Researcher: The target is the gene 1.2 protein of Enterobacteria phage T3: MMMGRIYSGNLNDYKDAVARLQEDHDVTVKMESFSYENPAKMCRSCGEVLSVFTRSGHLVASRTFEHSDSDVQINAQTAWLRKVHSELKHWK

The starting binder is a nanobody: QVQLVESGGGMVQPGGSLRLSCAASGFPVILFEMSWVRRAPGKGPEWVSYIRSIEGNTDYADSVKGRFTISRDNAKNTLYLQMNSLKPEDTALYYCARGPGKRGLDGFDIWGQGTQVTVSS

Folding the sequences together gives this model.
């Protein structure tokens, strides 16, 4: 279900993952929607790109989350953010 | 300074193997979607393979499935393409690229210079 894919997950877990990542690693998380420029595609939004930037504006993590790839997008995004948090402790 | 530098290309006979490397600097490859793209003589760019950020799910163009394997080494910050059972039609300039994979082809923001692969008897 489209609404379930976008809004059915735990929003509080998502917000917590974002906040921890931003505070612990001094980064900013941005999310941008995308859609295909394919006339056969009948969707106004086909997914989201999450990007993580340092304070100076350098991109240090990014991933696409296509709506067709997961039934509960916010949970997949939360899981990814938590893994980015863990991996960034190894990157200077 | 973000940079991608490919290596490992060369001449090989049909049926042979090559392993391409893509050394990245300025960003951690494991945290990005990374792709291999090739350009054969007289043709436009063709997406070959990608590997997703972190969990490392992979996908391949039909023309290379079962023969090519994309991988990465986080410690070396390097992306690889193992190419087996090479065919003359695999002859191309091979690039690594940072971006959203096959579905966002105009989203690649960093490209390497390319490494030439020539499959010929």
């Amino acid at each position: 279900m489209m609404m379930g894919r976008i809004y059915s997950g735990n929003l509080n877990d998502y917000k917590d993952a974002v906040a921890r990542l931003q505070e612990d690693h001094d980064v900013t998380v941005k999310m941008e929607s995308f859609s295909y420029e394919n006339p056969a595609k009948m969707c106004r939004s086909c997914g989201e790109v999450l990007s993580v930037f340092t304070r100076s504006g350098h991109l240090v993590a990014s991933r696409t989350f296509e709506h067709s790839d997961s039934d509960v997008q916010i949970n997949a995004q939360t899981a990814w953010l938590r893994k980015v948090h863990s991996e960034l402790k190894h990157w200077k | 300074q973000v940079q991608l530098v490919e290596s490992g290309g060369g001449m090989v006979q049909p049926g042979g193997s090559l392993r391409l490397s893509c050394a990245a600097s300025g960003f951690p490859v494991i945290l990005f979607e990374m792709s291999w793209v090739r350009r054969a003589p007289g043709k436009g760019p063709e997406w070959v393979s990608y590997i997703r950020s972190i969990e490392g799910n992979t996908d391949y163009a039909d023309s290379v499935k079962g023969r090519f394997t994309i991988s990465r080494d986080n410690a070396k910050n390097t992306l690889y393409l193992q190419m087996n059972s090479l065919k003359p039609e695999d002859t191309a300039l091979y690039y690594c690229a940072r971006g959203p994979g096959k579905r966002g082809l105009d989203g690649f923001d960093i490209w390497g210079q390319g490494t030439q692969v020539t499959v010929s008897s």

Numbering each chain sequentially, without an antibody scheme, where do they meet?

Modeller: All the structures here are computed, and the outcomes are predictions drawn from them, with nothing measured. The site spans target residues Leu59 to Glu66, mostly strand, and a helix bearing Trp80, Lys83 and Val84. The binder's CDR1 sets Leu31 and Phe32 against the strand, CDR2 lies by target Arg63 and Trp80, and CDR3 reaches target Tyr36 and Glu66.

Researcher: What happens on changing the binder's proline 28 to isoleucine and arginine 98 to leucine?

Modeller: The modelled interaction gets weaker. Ile28 rests on target Trp91 as proline did, but Leu98 gives up a faint contact with target Leu59, and binder Asn77 leaves Trp91. Neither change can be blamed alone. The parent sequence, meaning the best so far, stays as it is.

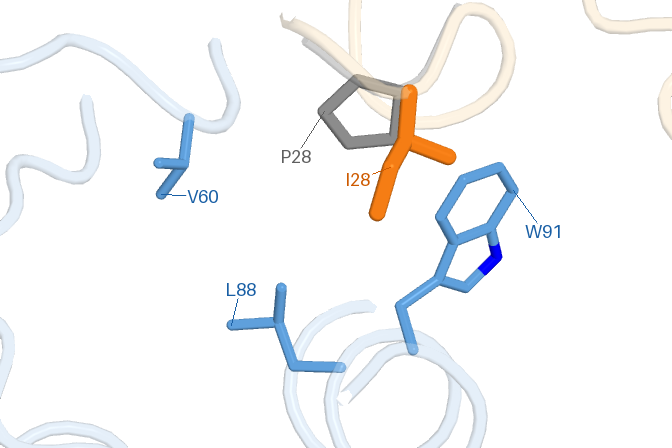
Proline 28 to isoleucine near target Val60, Leu88 and Trp91, with the old side chain gray, the new one orange and target residues blue. Throughout, dashed lines are the polar contacts of just the one model drawn; the text goes by what most predictions agree on, which may be fewer bonds.

Researcher: And glutamate 33 to aspartate with arginine 52 to glutamate?

Modeller: The predicted effect is positive, and this mutant becomes the parent sequence. Binder Arg52 formed a salt bridge with target Asp69 but held its positive charge near target Arg63. Glu52 pairs with Arg63 instead, while the shorter Asp33 keeps a hydrogen bond to the backbone of target Thr64. Binder Glu55 also gains a salt bridge with target Lys83. Turning repulsion into attraction is a likely explanation, though the two changes are not separated.

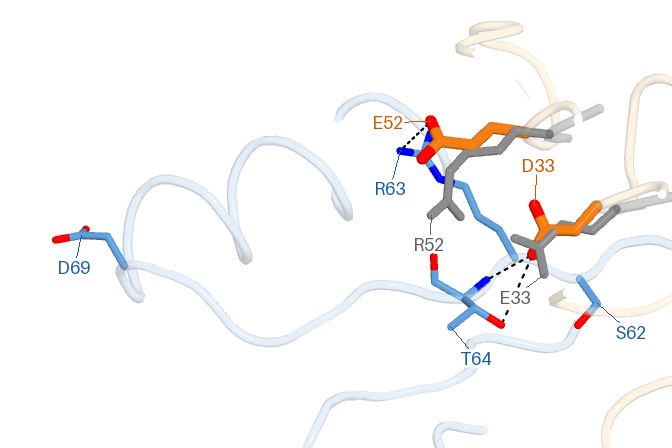
Glutamate 33 to aspartate and arginine 52 to glutamate, with target Arg63, Thr64 and Asp69.

Researcher: What about phenylalanine 27 to isoleucine, phenylalanine 32 to isoleucine and lysine 102 to tyrosine?

Modeller: The modelled interaction becomes far weaker. Ile27 reaches target Val60 and Tyr102 meets target Phe34 and Tyr36, but Ile32 loses target Leu59 and Val60, and binder Asp33 lets go of target Arg63 and Thr64. The added contacts apparently cannot replace those on the central strand.

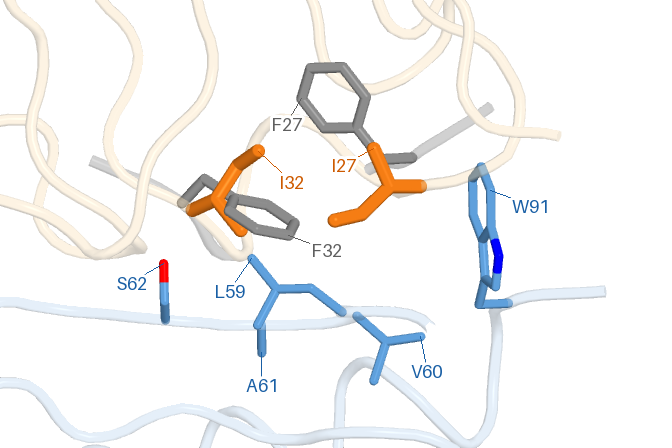
Phenylalanine 32 to isoleucine and phenylalanine 27 to isoleucine, with target Leu59 through Ser62 and Trp91.

Researcher: Glycine 26 to arginine, plus serine 53 to phenylalanine?

Modeller: The predicted effect is strongly negative, and the binder cannot be placed reliably. Its small Ser53 sat against target Arg63 and hydrogen-bonded to target Trp80. A phenyl ring cannot make that bond and may not fit, though Arg26 could also contribute.

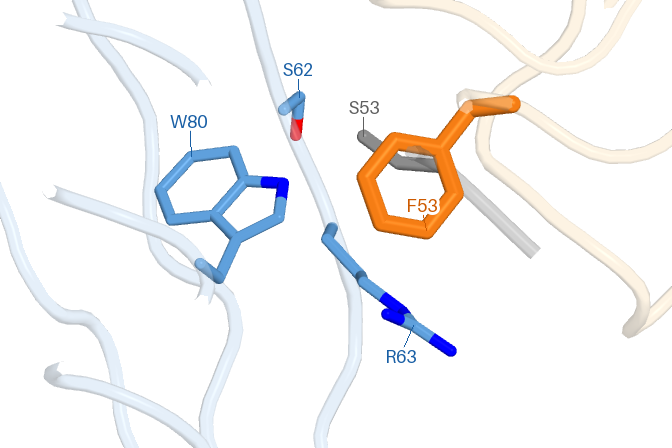
Serine 53 to phenylalanine, with target Ser62, Arg63 and Trp80.

Researcher: How about arginine 98 to phenylalanine and arginine 103 to isoleucine?

Modeller: This mutant has a much weaker modelled interaction. Phe98 makes no lasting contact, and binder Ser53 slips off target Arg63. Yet Ile103 keeps target Phe34 and adds Glu66 and Tyr36, so the contacts do not explain so large a drop.

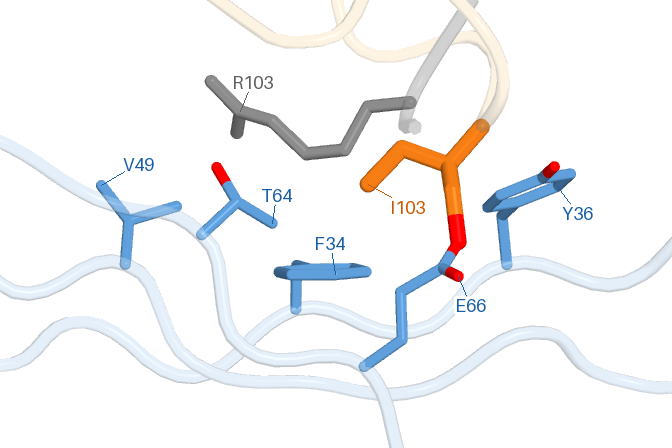
Arginine 103 to isoleucine, with target Phe34, Tyr36 and Glu66.

Researcher: What of glutamate 52 to aspartate with arginine 98 to tryptophan?

Modeller: The predicted effect is large and negative. Asp52 still pairs with target Arg63, and Trp98 leans more fully on target Leu59. However, binder Phe32, Asp33 and Glu55 lose contacts with target Ser62, Arg63 and Lys83, respectively. The shorter acid or the bulky ring may shift the binder.

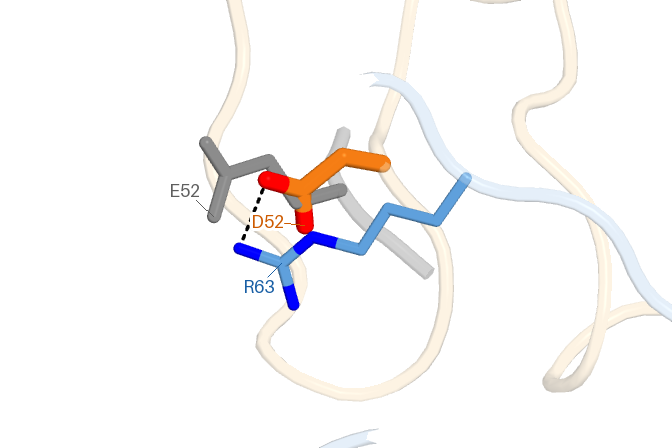
Glutamate 52 to aspartate, with target Arg63.

Researcher: Phenylalanine 32 to isoleucine, now with aspartate 109 to tyrosine?

Modeller: The modelled interaction probably gets weaker. Ile32 keeps target Leu59 through Ala61 but loses Ser62, and Tyr109 finds no stable partner where aspartate grazed Leu59. A branched side chain may cover the strand less well than a flat ring.

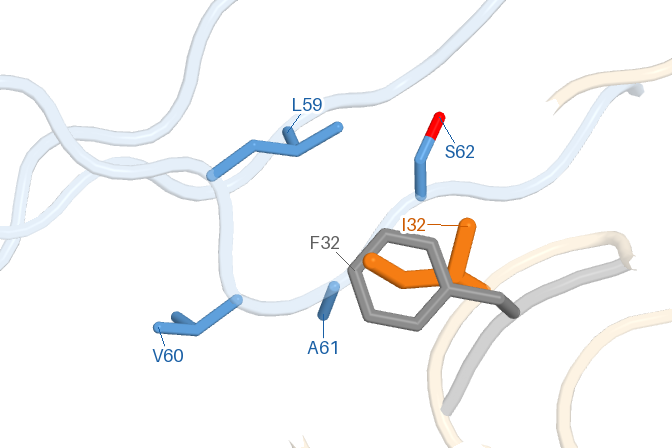
Phenylalanine 32 to isoleucine, with target Leu59 through Ser62.

Researcher: And glycine 26 to methionine alone?

Modeller: The predicted effect is neutral, so the parent sequence stays. Methionine only brushes target Trp91, as glycine did, suggesting that this position lies at the rim.

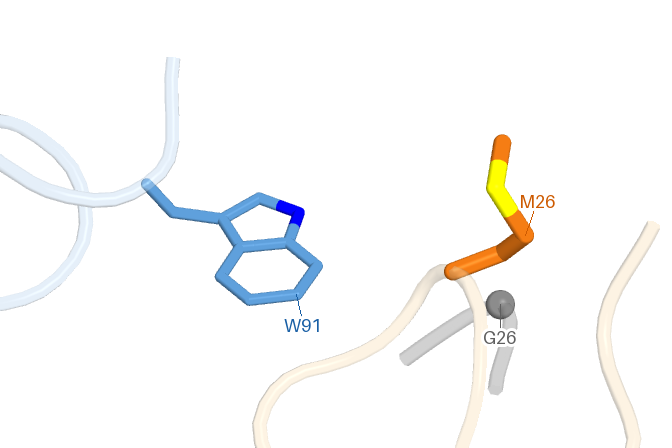
Glycine 26 to methionine, with target Trp91.

Researcher: What about phenylalanine 32 to lysine and arginine 103 to methionine?

Modeller: The modelled interaction gets far weaker, with no dependable arrangement of the complex. Binder Phe32 covered a largely nonpolar patch, where burying lysine's charge would plausibly be costly. Replacing Arg103, which lay on target Phe34, may matter too.

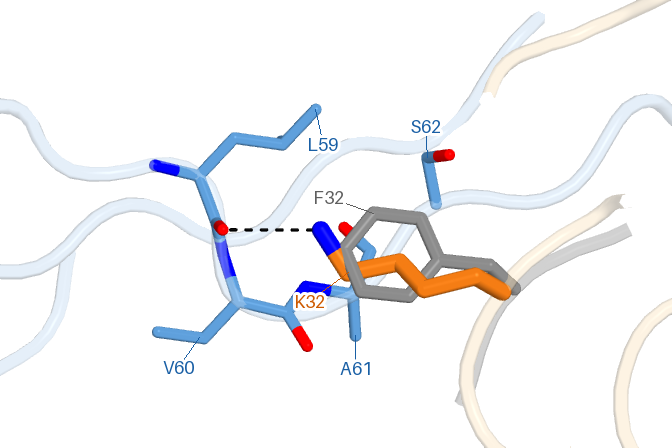
Phenylalanine 32 to lysine, with target Leu59 through Ser62.

Researcher: Proline 28 to lysine, lysine 102 to tyrosine and arginine 103 to phenylalanine?

Modeller: Together they have a negative predicted effect. Lys28 adds a salt bridge with target Glu87, Tyr102 hydrogen-bonds to target Glu66, and Phe103 spreads over target Phe34, Asn38 and Val49. Meanwhile binder Leu31, Ile54 and Glu55 lose target Leu88, Val84 and Lys83, so a looser hold on the helix may outweigh the gains.

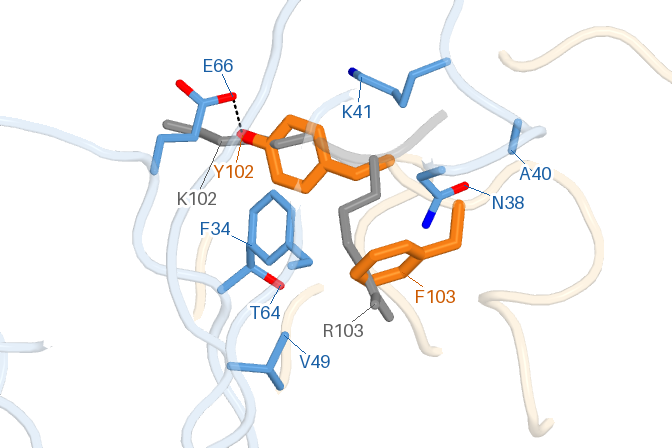
Arginine 103 to phenylalanine and lysine 102 to tyrosine, with target Phe34, Lys41, Val49 and Glu66.

Researcher: And just lysine 102 to tyrosine with arginine 103 to phenylalanine?

Modeller: The modelled interaction is again weaker than the parent sequence's, so the decline does not require Lys28. Both rings settle against target Tyr36, but binder Ile54 and Glu55 again lose target Val84 and Lys83. The aromatic pair may draw the binder away from the helix.

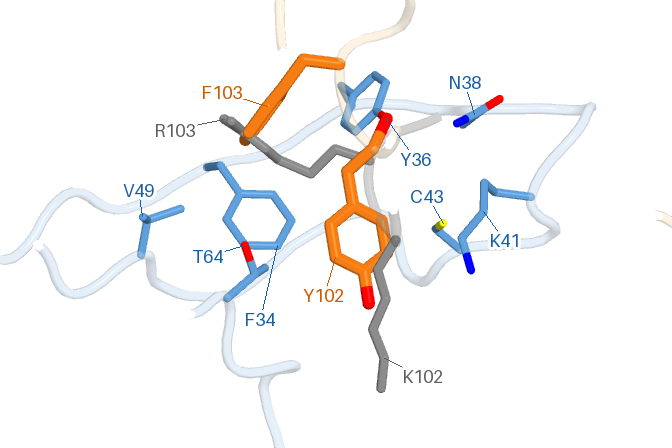
Lysine 102 to tyrosine and arginine 103 to phenylalanine, with target Phe34, Tyr36 and Lys41.

Researcher: What does aspartate 33 to tryptophan do?

Modeller: Its predicted effect is strongly negative, leaving no trustworthy placement. Aspartate lay against target Arg63 and bonded to the backbone of target Thr64. This lone change suggests that the spot suits a compact acid and has little room for a large ring.

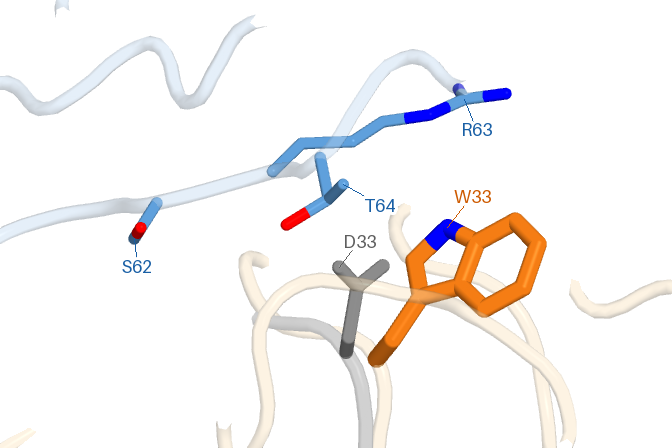
Aspartate 33 to tryptophan, with target Ser62, Arg63 and Thr64.

Researcher: Phenylalanine 32 to leucine, glycine 101 to asparagine and arginine 103 to lysine?

Modeller: The predicted effect is probably negative. Leu32 keeps the ring's partners, Asn101 grazes target Thr64, and Lys103 adds a salt bridge with target Glu32. Binder Asp33 loses target Arg63, among other small losses, but the contacts give no clear cause.

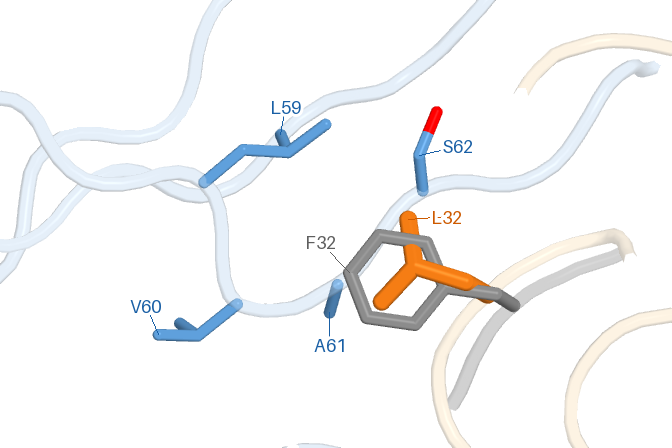
Phenylalanine 32 to leucine, with target Leu59 through Ser62.

Researcher: How about proline 28 to alanine, proline 100 to asparagine and lysine 102 to alanine?

Modeller: The modelled interaction weakens. Ala28 retains target Trp91, but Asn100 trades packing on target Thr64 for glancing contacts, and Ala102 has no steady partner. Binder Asp33 and Ile54 also lose target Arg63 and Val84, which may be the greater cost.

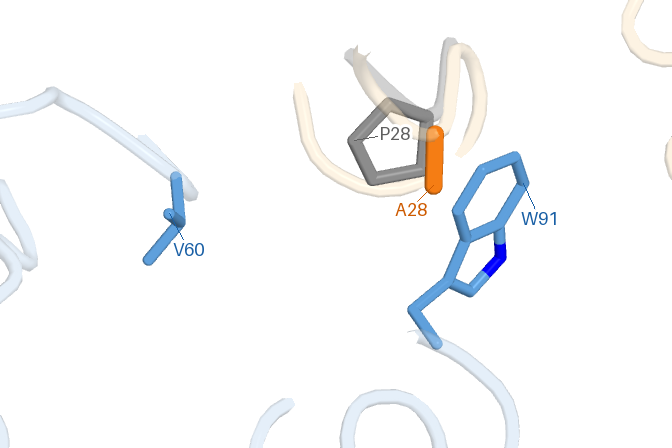
Proline 28 to alanine, with target Val60 and Trp91.

Researcher: Glutamate 55 to tyrosine with proline 100 to leucine?

Modeller: The modelled interaction is about unchanged, and neither change is kept. Tyr55 replaces the salt bridge to target Lys83 with packing on target Arg63, Trp80 and Lys83 and hydrogen bonds to the helix backbone. Leu100 meets target Thr64 as proline did. It looks like an even exchange.

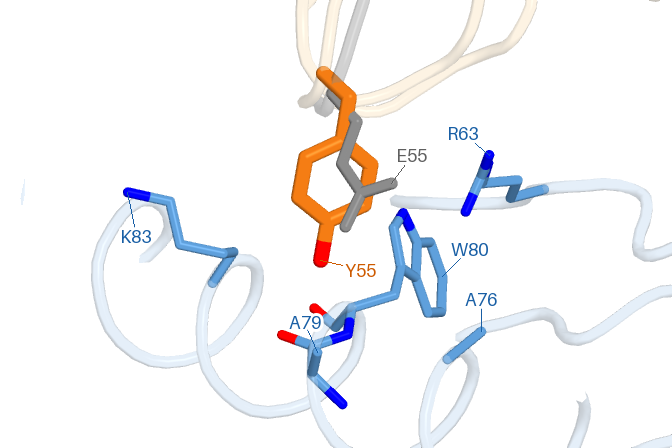
Glutamate 55 to tyrosine, with target Arg63, Ala79, Trp80 and Lys83.

Researcher: And proline 100 to serine?

Modeller: The modelled interaction gets slightly stronger, making this mutant the parent sequence. Serine touches target Thr64 less than proline did, while binder Lys102 now rests there. Removing proline's rigid ring may let the loop settle, although the mutants carrying asparagine or leucine here, alongside other changes, show no gain.

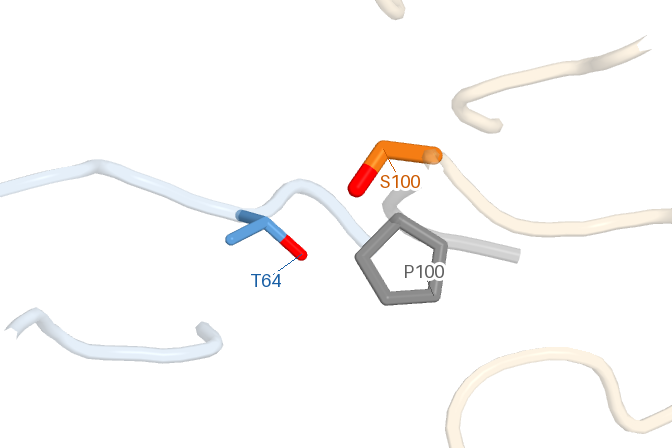
Proline 100 to serine, with target Thr64.

Researcher: Glycine 101 to threonine, lysine 102 to alanine and leucine 105 to phenylalanine?

Modeller: There is essentially no predicted effect, and the parent sequence stands. Binder positions 101 and 105 lack steady contacts before and after. Ala102 gives up lysine's salt bridge with target Glu66 but sits against it and target Phe34, suggesting that the bridge is dispensable.

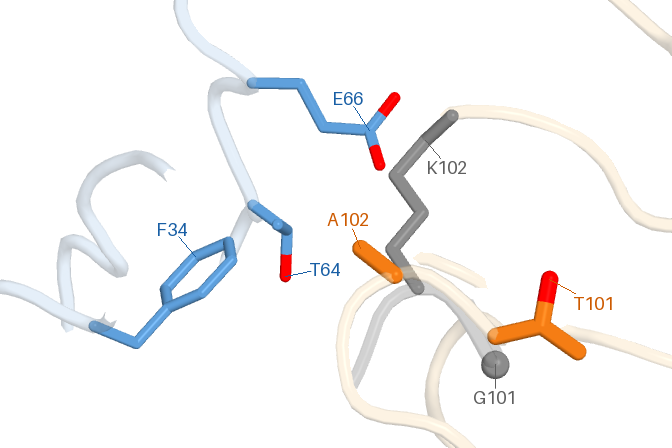
Lysine 102 to alanine and glycine 101 to threonine, with target Phe34, Thr64 and Glu66.

Researcher: What about proline 28 to serine, lysine 102 to alanine and phenylalanine 108 to leucine?

Modeller: The predicted effect is slightly positive, and all three are carried forward. Ser28 keeps target Trp91, Ala102 exchanges target Tyr36, Thr64 and Glu66 for Phe34, and position 108 has no lasting contact either way. Binder Leu31 loses target Leu88. These contacts leave the small gain unexplained.

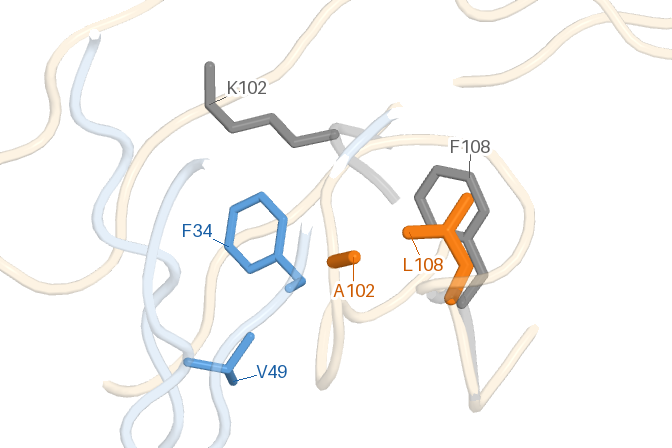
Lysine 102 to alanine and phenylalanine 108 to leucine, with target Phe34 and Val49 and the old binder laid onto the new pose.

Researcher: Which design is best overall?

Modeller: That mutant, whose modelled interaction is far stronger than the starting binder's, with a confidently predicted interface. It carries Ser28, Asp33, Glu52, Ser100, Ala102 and Leu108: QVQLVESGGGMVQPGGSLRLSCAASGFSVILFDMSWVRRAPGKGPEWVSYIESIEGNTDYADSVKGRFTISRDNAKNTLYLQMNSLKPEDTALYYCARGSGARGLDGLDIWGQGTQVTVSS

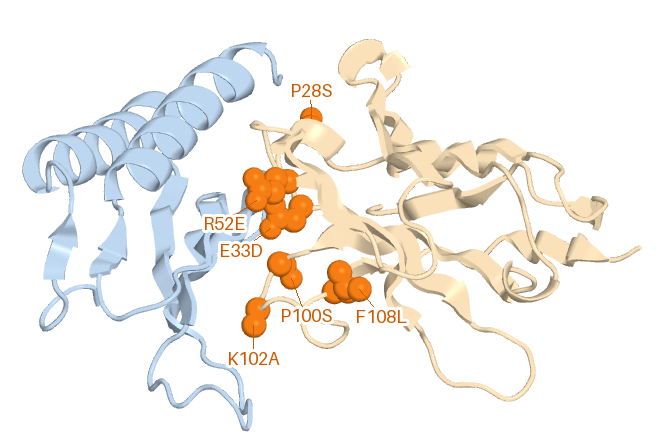
The whole final complex, with the target pale blue, the binder pale orange and side chains that differ from the start as orange spheres.

Researcher: What does this target want from a binder?

Modeller: The predictions favor nonpolar cover around target Val60 and Ala61, supplied by binder Phe32 and Leu31, whose backbone also pairs with target Ser62. They favor acids around target Arg63: Glu52 for the salt bridge, and compact Asp33 for hydrogen bonds to target Thr64. On the helix, small polar Ser53 bonds to target Trp80, hydrophobic Ile54 reaches target Val84, and Glu55 pairs with target Lys83, though tyrosine seems tolerated at 55. Small residues suffice at binder positions 28, 100 and 102.

They disfavor tryptophan at 33 and, judging from combined changes, a positive charge at 52, bulk at 53, replacing Phe32, and hydrophobic replacements for Arg98. Paired aromatics at 102 and 103 are also best avoided, since their extra contacts come with losses on the helix.